Scientist: How does a binder grip a long helical surface where greasy leucines and isoleucines alternate with glutamines and charged side chains? That is the problem posed by BLOC-1-related complex subunit 7 from Ciona, for which this sequence may represent just one domain.

The target: MNSNLPPNTAKLQLANSSQVNVSDITTVVNQILKGSNSAVILGKAQQNLVTSETNINSSVQTFHKLSALVTHLNYQQEAITKSIKQTELVTAQLGGITHLLGNSNSN

The starting minibinder: STAAATVAVAASIIKNLKEKYDNQEKAAEIRGRSLRRPPGANPEADEEDLEELTRLWESNERKSRKIERLREELRELEREAEREARRN

The predicted pose of the binder on its target:
């Protein structure tokens, strides 16, 4: 006996239409968010590529800095060897002169 | 006198050797701080460190040449000391 569709049919159709519209809007928002996640993933991939290029450039700068420091380390090793050799030679020269002067300065 | 000249030349040689060793110690300190600095963090400081290392090395090369000239003077003084020893 409750087949009285006419009094509430417009309200049910509006409520149904509103619920379908909300469902459709929710579906569209989720698809936009899914597409936005893909754009975010692609944006992150692009940023990772830029970061990798920056890291590669930093590695080149590191290599140049290390190469220059190694060059100066080699200069330093040669300079230390020279200084030690000069010190040894001067010590021997002064020792010889001191001995000779000690013999002649026995006044 | 030969003794006085020897002391003067020796003092000059010792001063230059000490300055070379001091510069070598400074160079080691600069190299150490440059290695500890992250690459690219301060490119101006990296460049300044390399320039200072170069200046220290060039200064030591000049001091090495001066020491060699002073060692030649010591050879002359040694010959003079030999002459004095032989006369006595």
């Amino acid at each position: 006996m409750n087949s009285n569709l006419p009094p509430n049919t417009a309200k049910l159709q509006l409520a149904n239409s509103s619920q379908v519209n909300v469902s459709d809007i929710t579906t569209v928002v989720n698809q936009i968010l899914k597409g936005s996640n893909s754009a975010v993933i692609l944006g992150k991939a692009q940023q990772n590529l830029v970061t990798s290029e920056t890291n590669i450039n930093s590695s080149v700068q590191t290599f140049h800095k290390l190469s220059a420091l190694v060059t100066h380390l080699n200069y330093q090793q040669e300079a230390i060897t020279k200084s030690i050799k000069q010190t040894e030679l001067v010590t021997a020269q002064l020792g010889g002169i001191t001995h000779l002067l000690g013999n002649s300065n026995s006044n | 006198s030969t003794a006085a000249a020897t002391v003067a030349v020796a003092a000059s040689i010792i001063k230059n050797l000490k300055e070379k060793y001091d510069n070598q110690e400074k160079a080691a300190e600069i190299r150490g701080r440059s290695l500890r600095r992250p690459p690219g963090a301060n490119p101006e400081a990296d460049e300044e460190d390399l320039e200072e290392l170069t200046r220290l090395w060039e200064s030591n090369e000049r001091k090495s040449r001066k020491i060699e000239r002073l060692r030649e003077e010591l050879r002359e003084l040694e010959r003079e000391a030999e002459r004095e020893a032989r006369r006595n």

Colleague: It has to cover the nonpolar patches while finding partners for the polar groups between them. The starting design lays two helices, joined by a loop, along the target from Thr62 to about Leu101. Every structure and binding verdict here is computed, and none is measured.

Scientist: Taking each candidate against the best design so far, what does p.Glu68Ile + p.Arg71Lys do in the binder's second helix?

Colleague: It comes out far behind in the prediction. Glu68 hydrogen-bonds to target Gln86, while Arg71 lies against target Leu89 and Val90 and hydrogen-bonds to Gln93. Isoleucine has no polar side-chain group and lysine offers fewer donors, but the model cannot place this candidate reliably, and neither swap can be singled out.

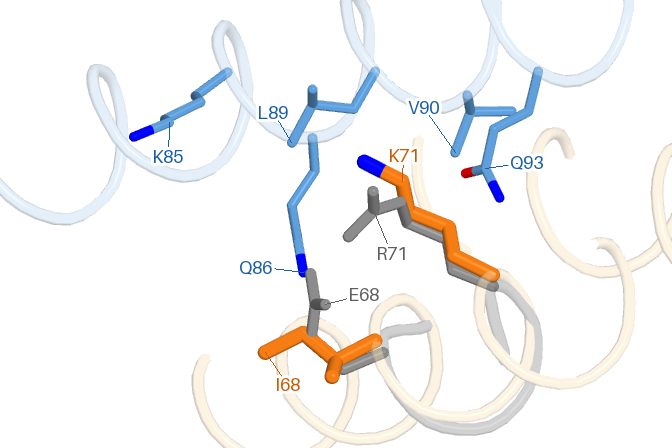
Swaps p.Glu68Ile + p.Arg71Lys, overlaid on the earlier pose near target Gln86, Leu89, Val90 and Gln93, with old side chains gray, new ones orange and target residues blue. Here and below, any dashes link polar atoms that lie close in one sampled model; the discussion ignores those that don't recur across predictions.

Scientist: And p.Ala27Arg, in the first helix?

Colleague: That is less likely to bind, by the model. Ala27 only grazes target Gln76. Arginine may be hard to accommodate among its present neighbours, though there is no dependable pose to confirm that.

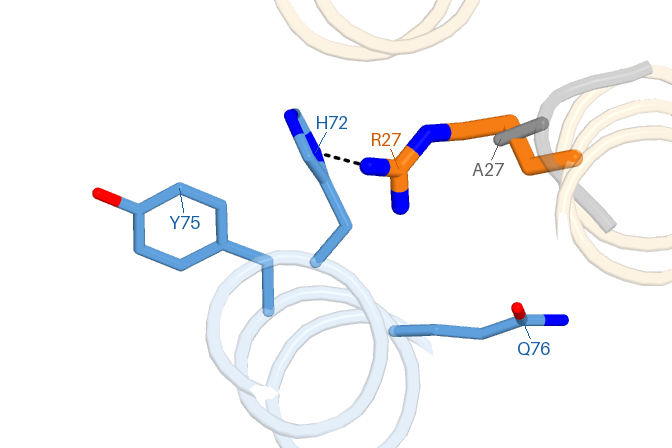
Swap p.Ala27Arg with target His72, Tyr75 and Gln76.

Scientist: What about p.Leu17Asn, in the same helix?

Colleague: The prediction is about level, so the starting design stays. Leu17 skims target Ser83, Gln86 and Thr87, and asparagine still skims the last two. Elsewhere, binder Lys20 loses its bond to Gln86, Tyr21 its packing on Ser83, and Glu61 its salt bridge to Lys82. Neither the leucine nor those contacts seem decisive here.

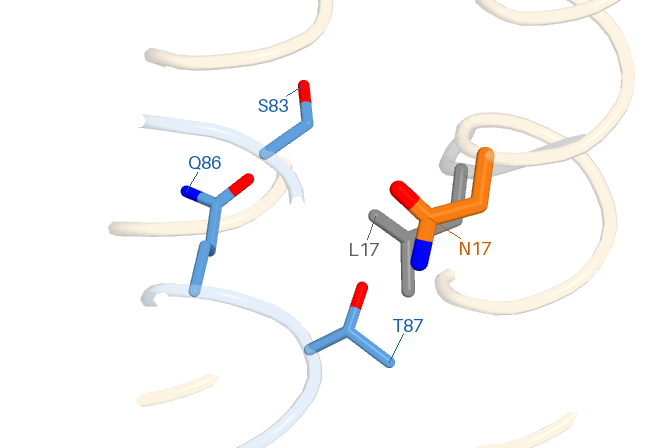
Swap p.Leu17Asn with target Ser83, Gln86 and Thr87.

Scientist: How does p.Glu68Ala + p.Asn88Glu fare?

Colleague: It falls behind in the prediction, with no trustworthy pose. Alanine cannot supply Glu68's hydrogen bond to target Gln86, while Asn88, at the binder's tip, hardly reaches target Ser104. The missing bond is a plausible cause, but the added charge at the tip could also matter.

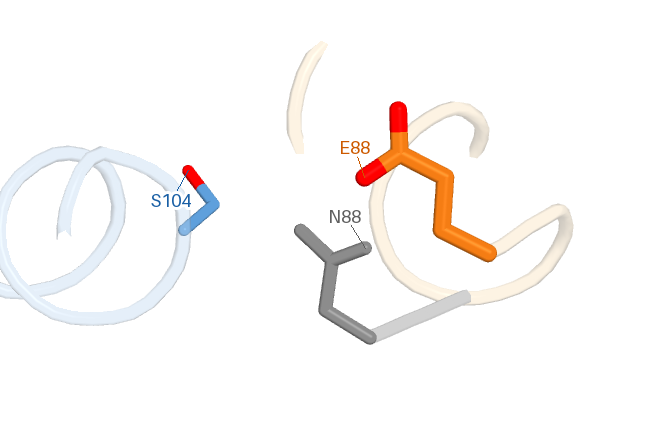
Swap p.Asn88Glu, overlaid on the earlier pose by target Ser104.

Scientist: Suppose the second helix takes p.Ile67Leu + p.Leu74Val?

Colleague: By the model, binding becomes much less likely. Ile67 rests on target Gln86, and Leu74 fits against target Gln93, Leu94 and Ile97. Valine is shorter and less comfortable in a helix, so it may leave that patch poorly covered. With paired swaps and an uncertain pose, that remains an inference.

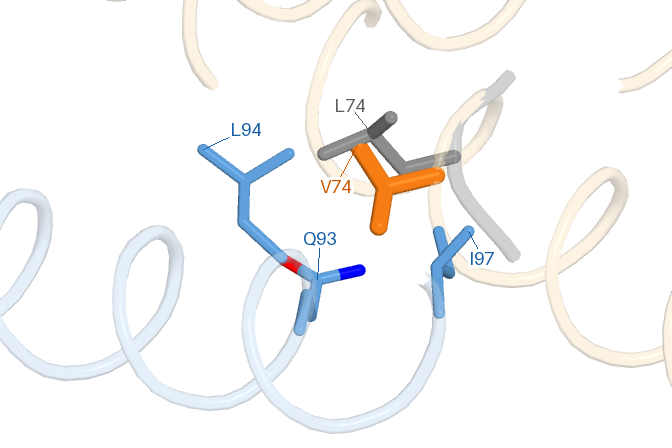
Swap p.Leu74Val, overlaid on the earlier pose by target Gln93, Leu94 and Ile97.

Scientist: What happens with p.Lys20Ile, in the first helix?

Colleague: It comes out ahead in the prediction and becomes the best design so far. Lys20 hydrogen-bonds to target Ser83 and Gln86, whereas isoleucine simply packs against Ser83. Binder Ser64 gains a side-chain bond to Gln86, and Tyr21 stops packing on Ser83. Removing a positive charge near target Lys82 may help, especially as Gln86 finds another partner.

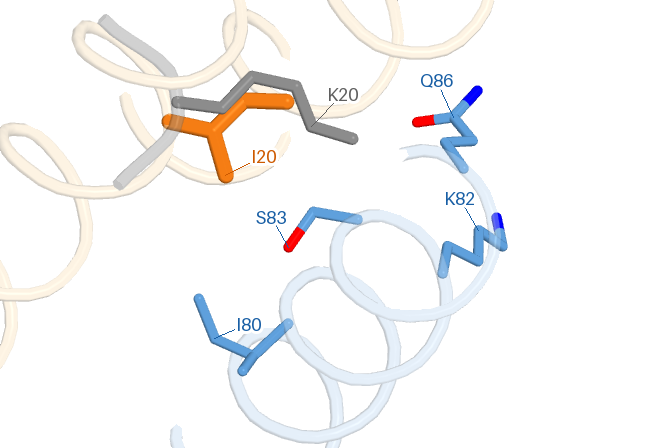
Swap p.Lys20Ile with target Ile80, Lys82, Ser83 and Gln86.

Scientist: With Ile20 in place, what of p.Arg31Leu?

Colleague: The model makes it far less likely to bind. Arg31, in the first helix, lies against target Leu73, which ought to suit leucine too, yet no convincing complex emerges. That contact does not explain the drop. Perhaps this region needs an arginine's reach or charge.

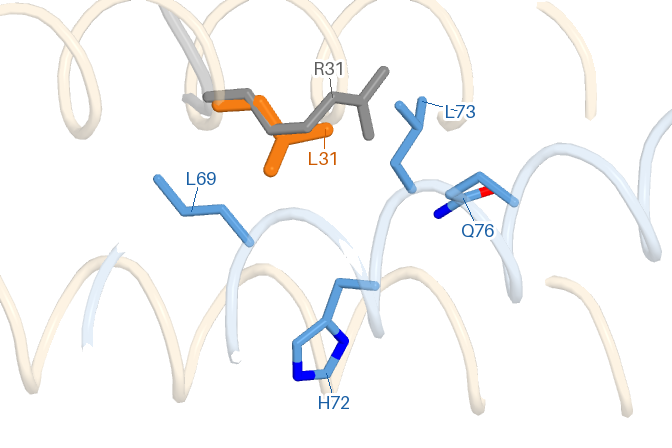
Swap p.Arg31Leu, overlaid on the earlier pose by target Leu69, His72, Leu73 and Gln76.

Scientist: And p.Leu17Pro?

Colleague: It lands well behind in the prediction, without a settled pose. Leu17 now packs on target Ser83, but asparagine was tolerated here, so the backbone is the likelier issue. Proline lacks the amide hydrogen that a helix needs and probably distorts the binder's first helix.

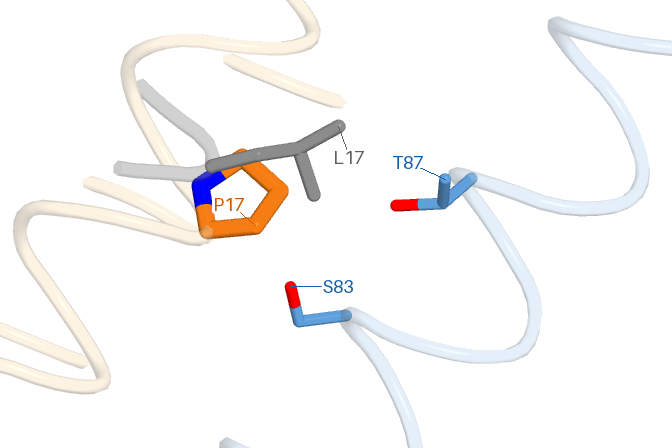
Swap p.Leu17Pro with target Ser83 and Thr87.

Scientist: What does the model make of p.Gln24Thr + p.Ser64Ala + p.Ala81Arg + p.Asn88Lys?

Colleague: It rates binding much less likely and finds no firm placement. In the best design so far, Gln24 packs on target Ile80, Ser64 bonds to Gln86, Ala81 sits against Leu100 and Leu101, and Asn88 bonds to the backbone of Ser104. Losing the serine hydroxyl could hurt, as could pushing arginine against the leucines, but the effects cannot be separated.

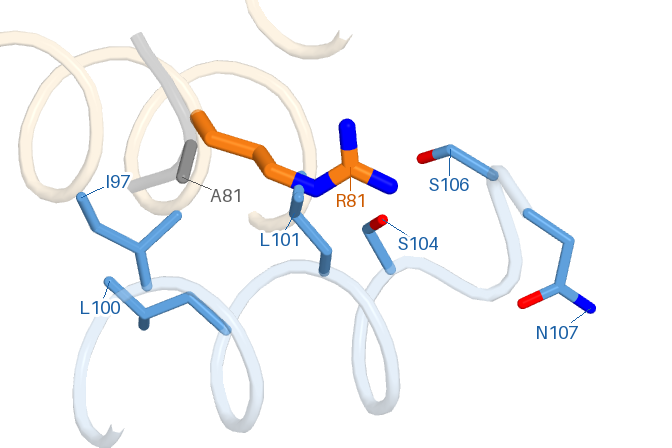
Swap p.Ala81Arg, overlaid on the earlier pose by target Ile97, Leu100, Leu101 and Ser104.

Scientist: How about p.Leu53Met + p.Leu77Ala + p.Ala81Val + p.Glu84Phe, all in the second helix?

Colleague: That set comes out behind in the prediction. Leu53 meets target His72 and Ala81 meets Leu100 and Leu101, while Leu77 just brushes Ile97, and Glu84 brushes Leu101 and Ser104. Bulkier residues at 81 and 84 might crowd the target's leucines, although the pose is too uncertain to assign a cause.

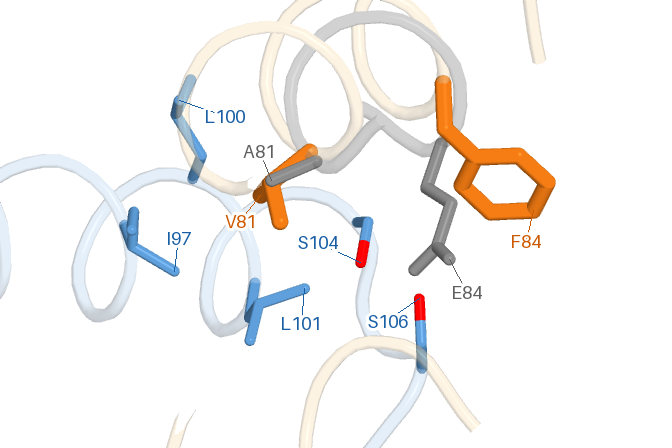
Swaps p.Ala81Val + p.Glu84Phe, overlaid on the earlier pose by target Ile97, Leu100, Leu101 and Ser104.

Scientist: And p.Ala3Ile + p.Arg37Met + p.Glu61Asp + p.Glu68Met?

Colleague: It is far less likely to bind, by the model, and has no reliable pose. Ala3 is marginal to target Leu101. In the loop, Arg37 makes a backbone hydrogen bond with target Lys65 despite their like charges. Any relief from removing that repulsion may be outweighed by shortening Glu61, which pairs with target Lys82, or by losing Glu68's bond to Gln86.

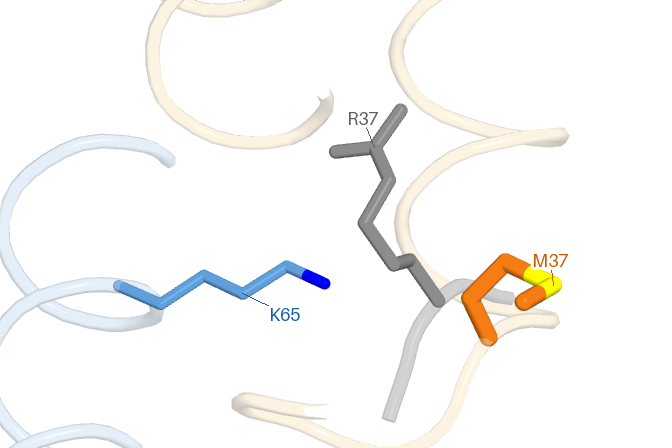
Swap p.Arg37Met with target Lys65.

Scientist: What does p.Leu53Ile do alone?

Colleague: The prediction puts it behind. Both side chains pack on target His72, so the contacts offer no explanation. Isoleucine branches closer to the backbone, which may fit the histidine ring or the binder's second helix less well.

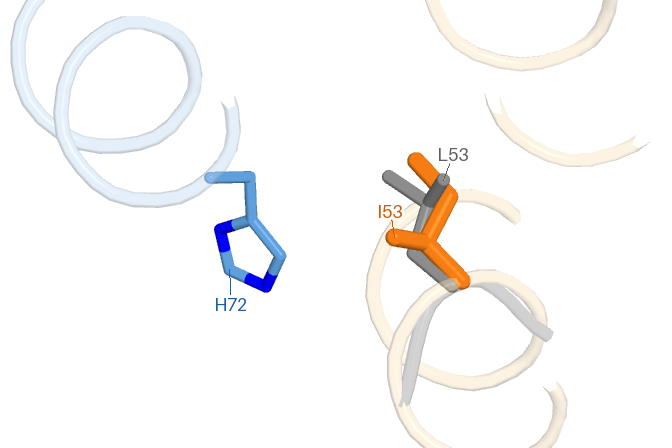
Swap p.Leu53Ile by target His72, with the old binder overlaid on the new pose.

Scientist: Where does p.Leu56Ser + p.Arg75Asn end up?

Colleague: Far behind in the prediction, with no credible placement. Binder Leu56 only grazes target Gln76, and binder Arg75 only grazes Gln93, so direct contacts explain little. Serine and asparagine both favor helices less than the residues they replace, and may weaken the second helix.

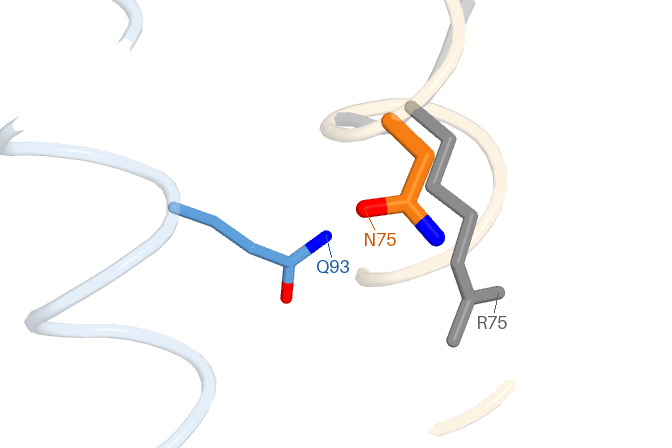
Swap p.Arg75Asn, overlaid on the earlier pose by target Gln93.

Scientist: What about p.Ala3Val + p.Thr6Ala + p.Asn60Phe + p.Ile67Phe?

Colleague: Binding is much less likely, by the model. Ala3 sits at the edge of target Leu101, Thr6 packs on Ile97, Asn60 hydrogen-bonds to Gln76, and Ile67 leans on Gln86. The phenylalanines bring large rings to glutamines and give up Asn60's bond. Crowding is plausible, but there is no secure pose to test it against.

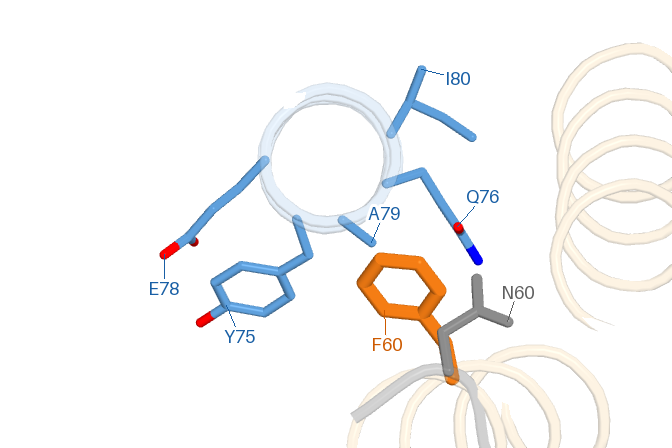
Swap p.Asn60Phe, overlaid on the earlier pose by target Tyr75, Gln76, Ala79 and Ile80.

Scientist: And p.Ala3Ser + p.Leu35Phe + p.Glu68Lys + p.Arg75Gln?

Colleague: This candidate trails by a wide margin in the prediction and cannot be placed with confidence. Binder Ala3 and Arg75 are peripheral, but Leu35 packs on target Leu69, where a ring may not fit. Lysine also reverses the charge of Glu68, a partner of target Gln86. Every candidate replacing Glu68 has lost ground, though always with other swaps.

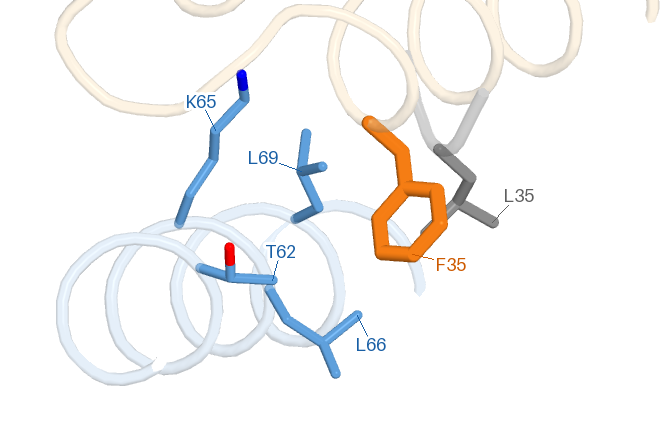
Swap p.Leu35Phe with target Thr62, Lys65, Leu66 and Leu69.

Scientist: How does p.Glu82Arg do, late in the second helix?

Colleague: It is more likely to bind, by the model, and joins Ile20 in the best design so far. Glutamate and arginine both pack on target Leu100, so no new contact accounts for the gain. Arginine's longer stem may cover the leucine better, or its charge may suit the binder's nearby glutamates.

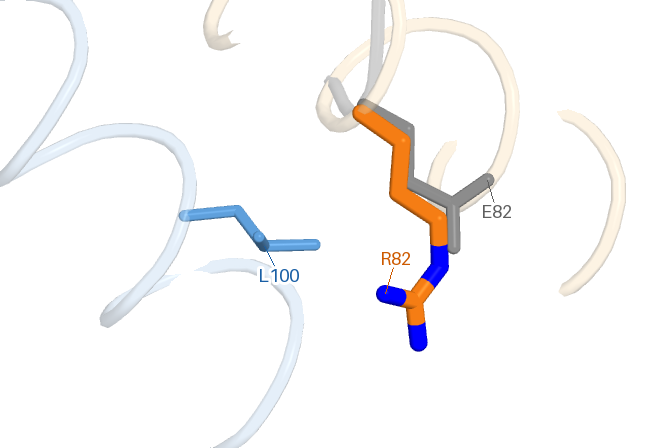
Swap p.Glu82Arg by target Leu100, with the old binder overlaid on the new pose.

Scientist: What happens with p.Ala27Arg + p.Arg31Leu?

Colleague: The pair comes out ahead in the prediction and is carried forward. Where Ala27 merely packed on target Gln76, arginine hydrogen-bonds to it and to the backbone and side chain of His72. Leu31 keeps the contact with target Leu73 and adds Gln76. Binder Tyr21 now engages Ser83 and Thr87, while Leu17 and Ile20 stop packing on Ser83 and Asn60 releases Gln76.

Each swap lost ground alone, albeit in earlier backgrounds. The positions are a helical turn apart, so two arginines may crowd or repel each other, while having none leaves the polar groups underserved. Together the swaps seem to move the arginine to a better spot.

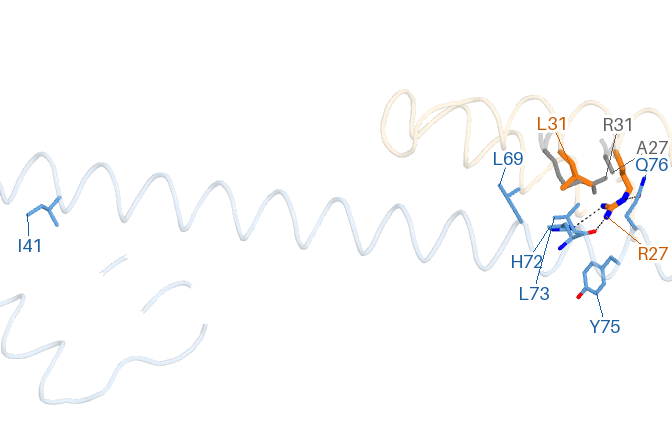
Swaps p.Ala27Arg + p.Arg31Leu with target Leu69, His72, Leu73, Tyr75 and Gln76.

Scientist: From there, what of p.Leu53Asp + p.Arg71Glu?

Colleague: It drops far behind in the prediction, leaving no dependable pose. Aspartate replaces the nonpolar surface against target His72 with a short, charged group. Glutamate has neither Arg71's reach across target Leu89 and Val90 nor its side-chain donors for Gln93. Either could be responsible.

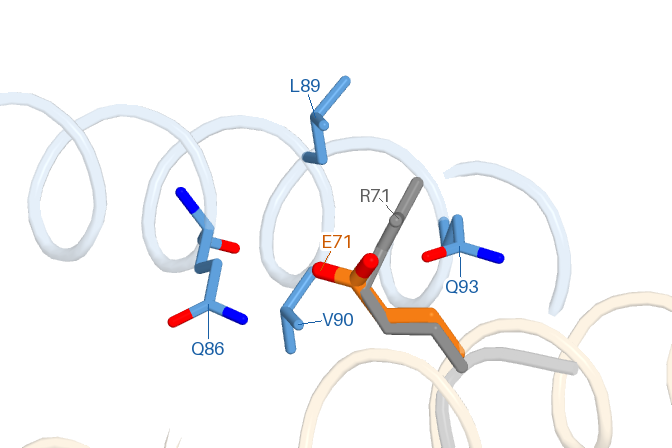
Swap p.Arg71Glu, overlaid on the earlier pose by target Gln86, Leu89, Val90 and Gln93.

Scientist: And p.Tyr21Asp + p.Gln24Val + p.Trp57Tyr + p.Arg65Glu?

Colleague: By the model it is more likely to bind, and all four swaps are kept. Asp21 gives up tyrosine's bonds to target Ser83 and Thr87, only skimming Ser83. Val24 loses glutamine's bonds to Ala79 and Ser83 but keeps the backbone bond to Gln76 and the packing on Ile80. Tyr57 lies on target Tyr75 as tryptophan did, and binder position 65 has no steady contact either way. Binder Leu17 leaves Thr87, and Glu61 comes near the like charge of target Glu78.

Valine may suit the greasy Ile80, but the contacts do not explain the gain, and no single swap can be credited.

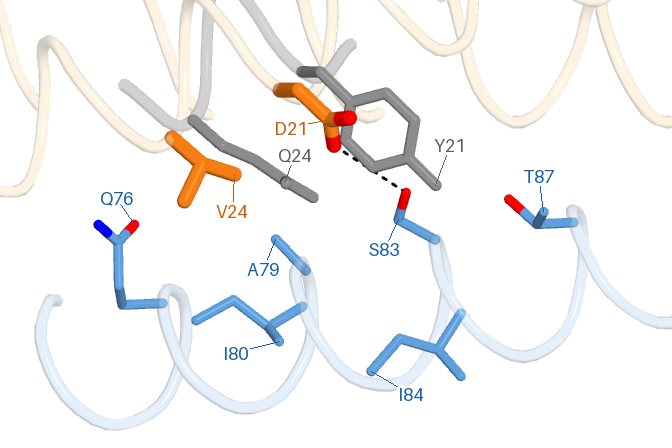
Swaps p.Tyr21Asp + p.Gln24Val with target Gln76, Ala79, Ile80, Ser83 and Thr87.

Scientist: Which design is best overall?

Colleague: That one, which carries p.Lys20Ile + p.Tyr21Asp + p.Gln24Val + p.Ala27Arg + p.Arg31Leu + p.Trp57Tyr + p.Arg65Glu + p.Glu82Arg. It is far ahead of the start in the prediction, with a confidently modelled interface.

Its sequence: STAAATVAVAASIIKNLKEIDDNVEKRAEILGRSLRRPPGANPEADEEDLEELTRLYESNERKSEKIERLREELRELEREARREARRN

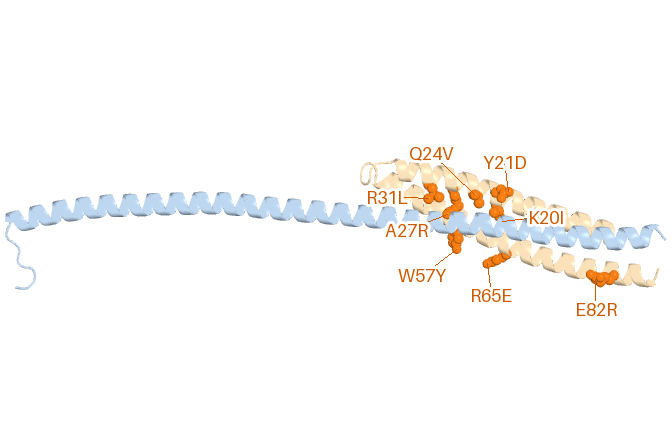
The whole final complex, with the target pale blue, the binder pale orange and side chains that differ from the start as orange spheres.

Scientist: So what does this target want from a binder?

Colleague: The predictions favor nonpolar cover at both ends of the site. Binder Leu31 and Leu35 meet target Leu73 and Leu69, with Leu53 on His72. At the other end, binder Thr2, Thr6, Ala10, Ile13, Leu74, Ala81 and the stem of Arg82 cover the stretch from target Val90 to Leu101. Between them, the favored design has isoleucine at 20, valine at 24 against target Ile80, and an aromatic ring at 57 against Tyr75.

It also gives the target's polar groups well-placed partners: Arg27 for His72 and Gln76, Ser64 and Glu68 for Gln86, Arg71 for Gln93, and acidic Asp46 and Glu61 for Lys65 and Lys82. Many of these were never changed alone, so their individual worth is uncertain, and the side-chain bonds to target Ser83 and Thr87 appear dispensable.

The predictions argue against proline inside the first helix, isoleucine at 53, and having arginine at both 27 and 31 or at neither. More tentatively, since the evidence comes from combined swaps, they disfavor replacing Glu68 or Arg71, shortening Leu74, and adding bulk at 81.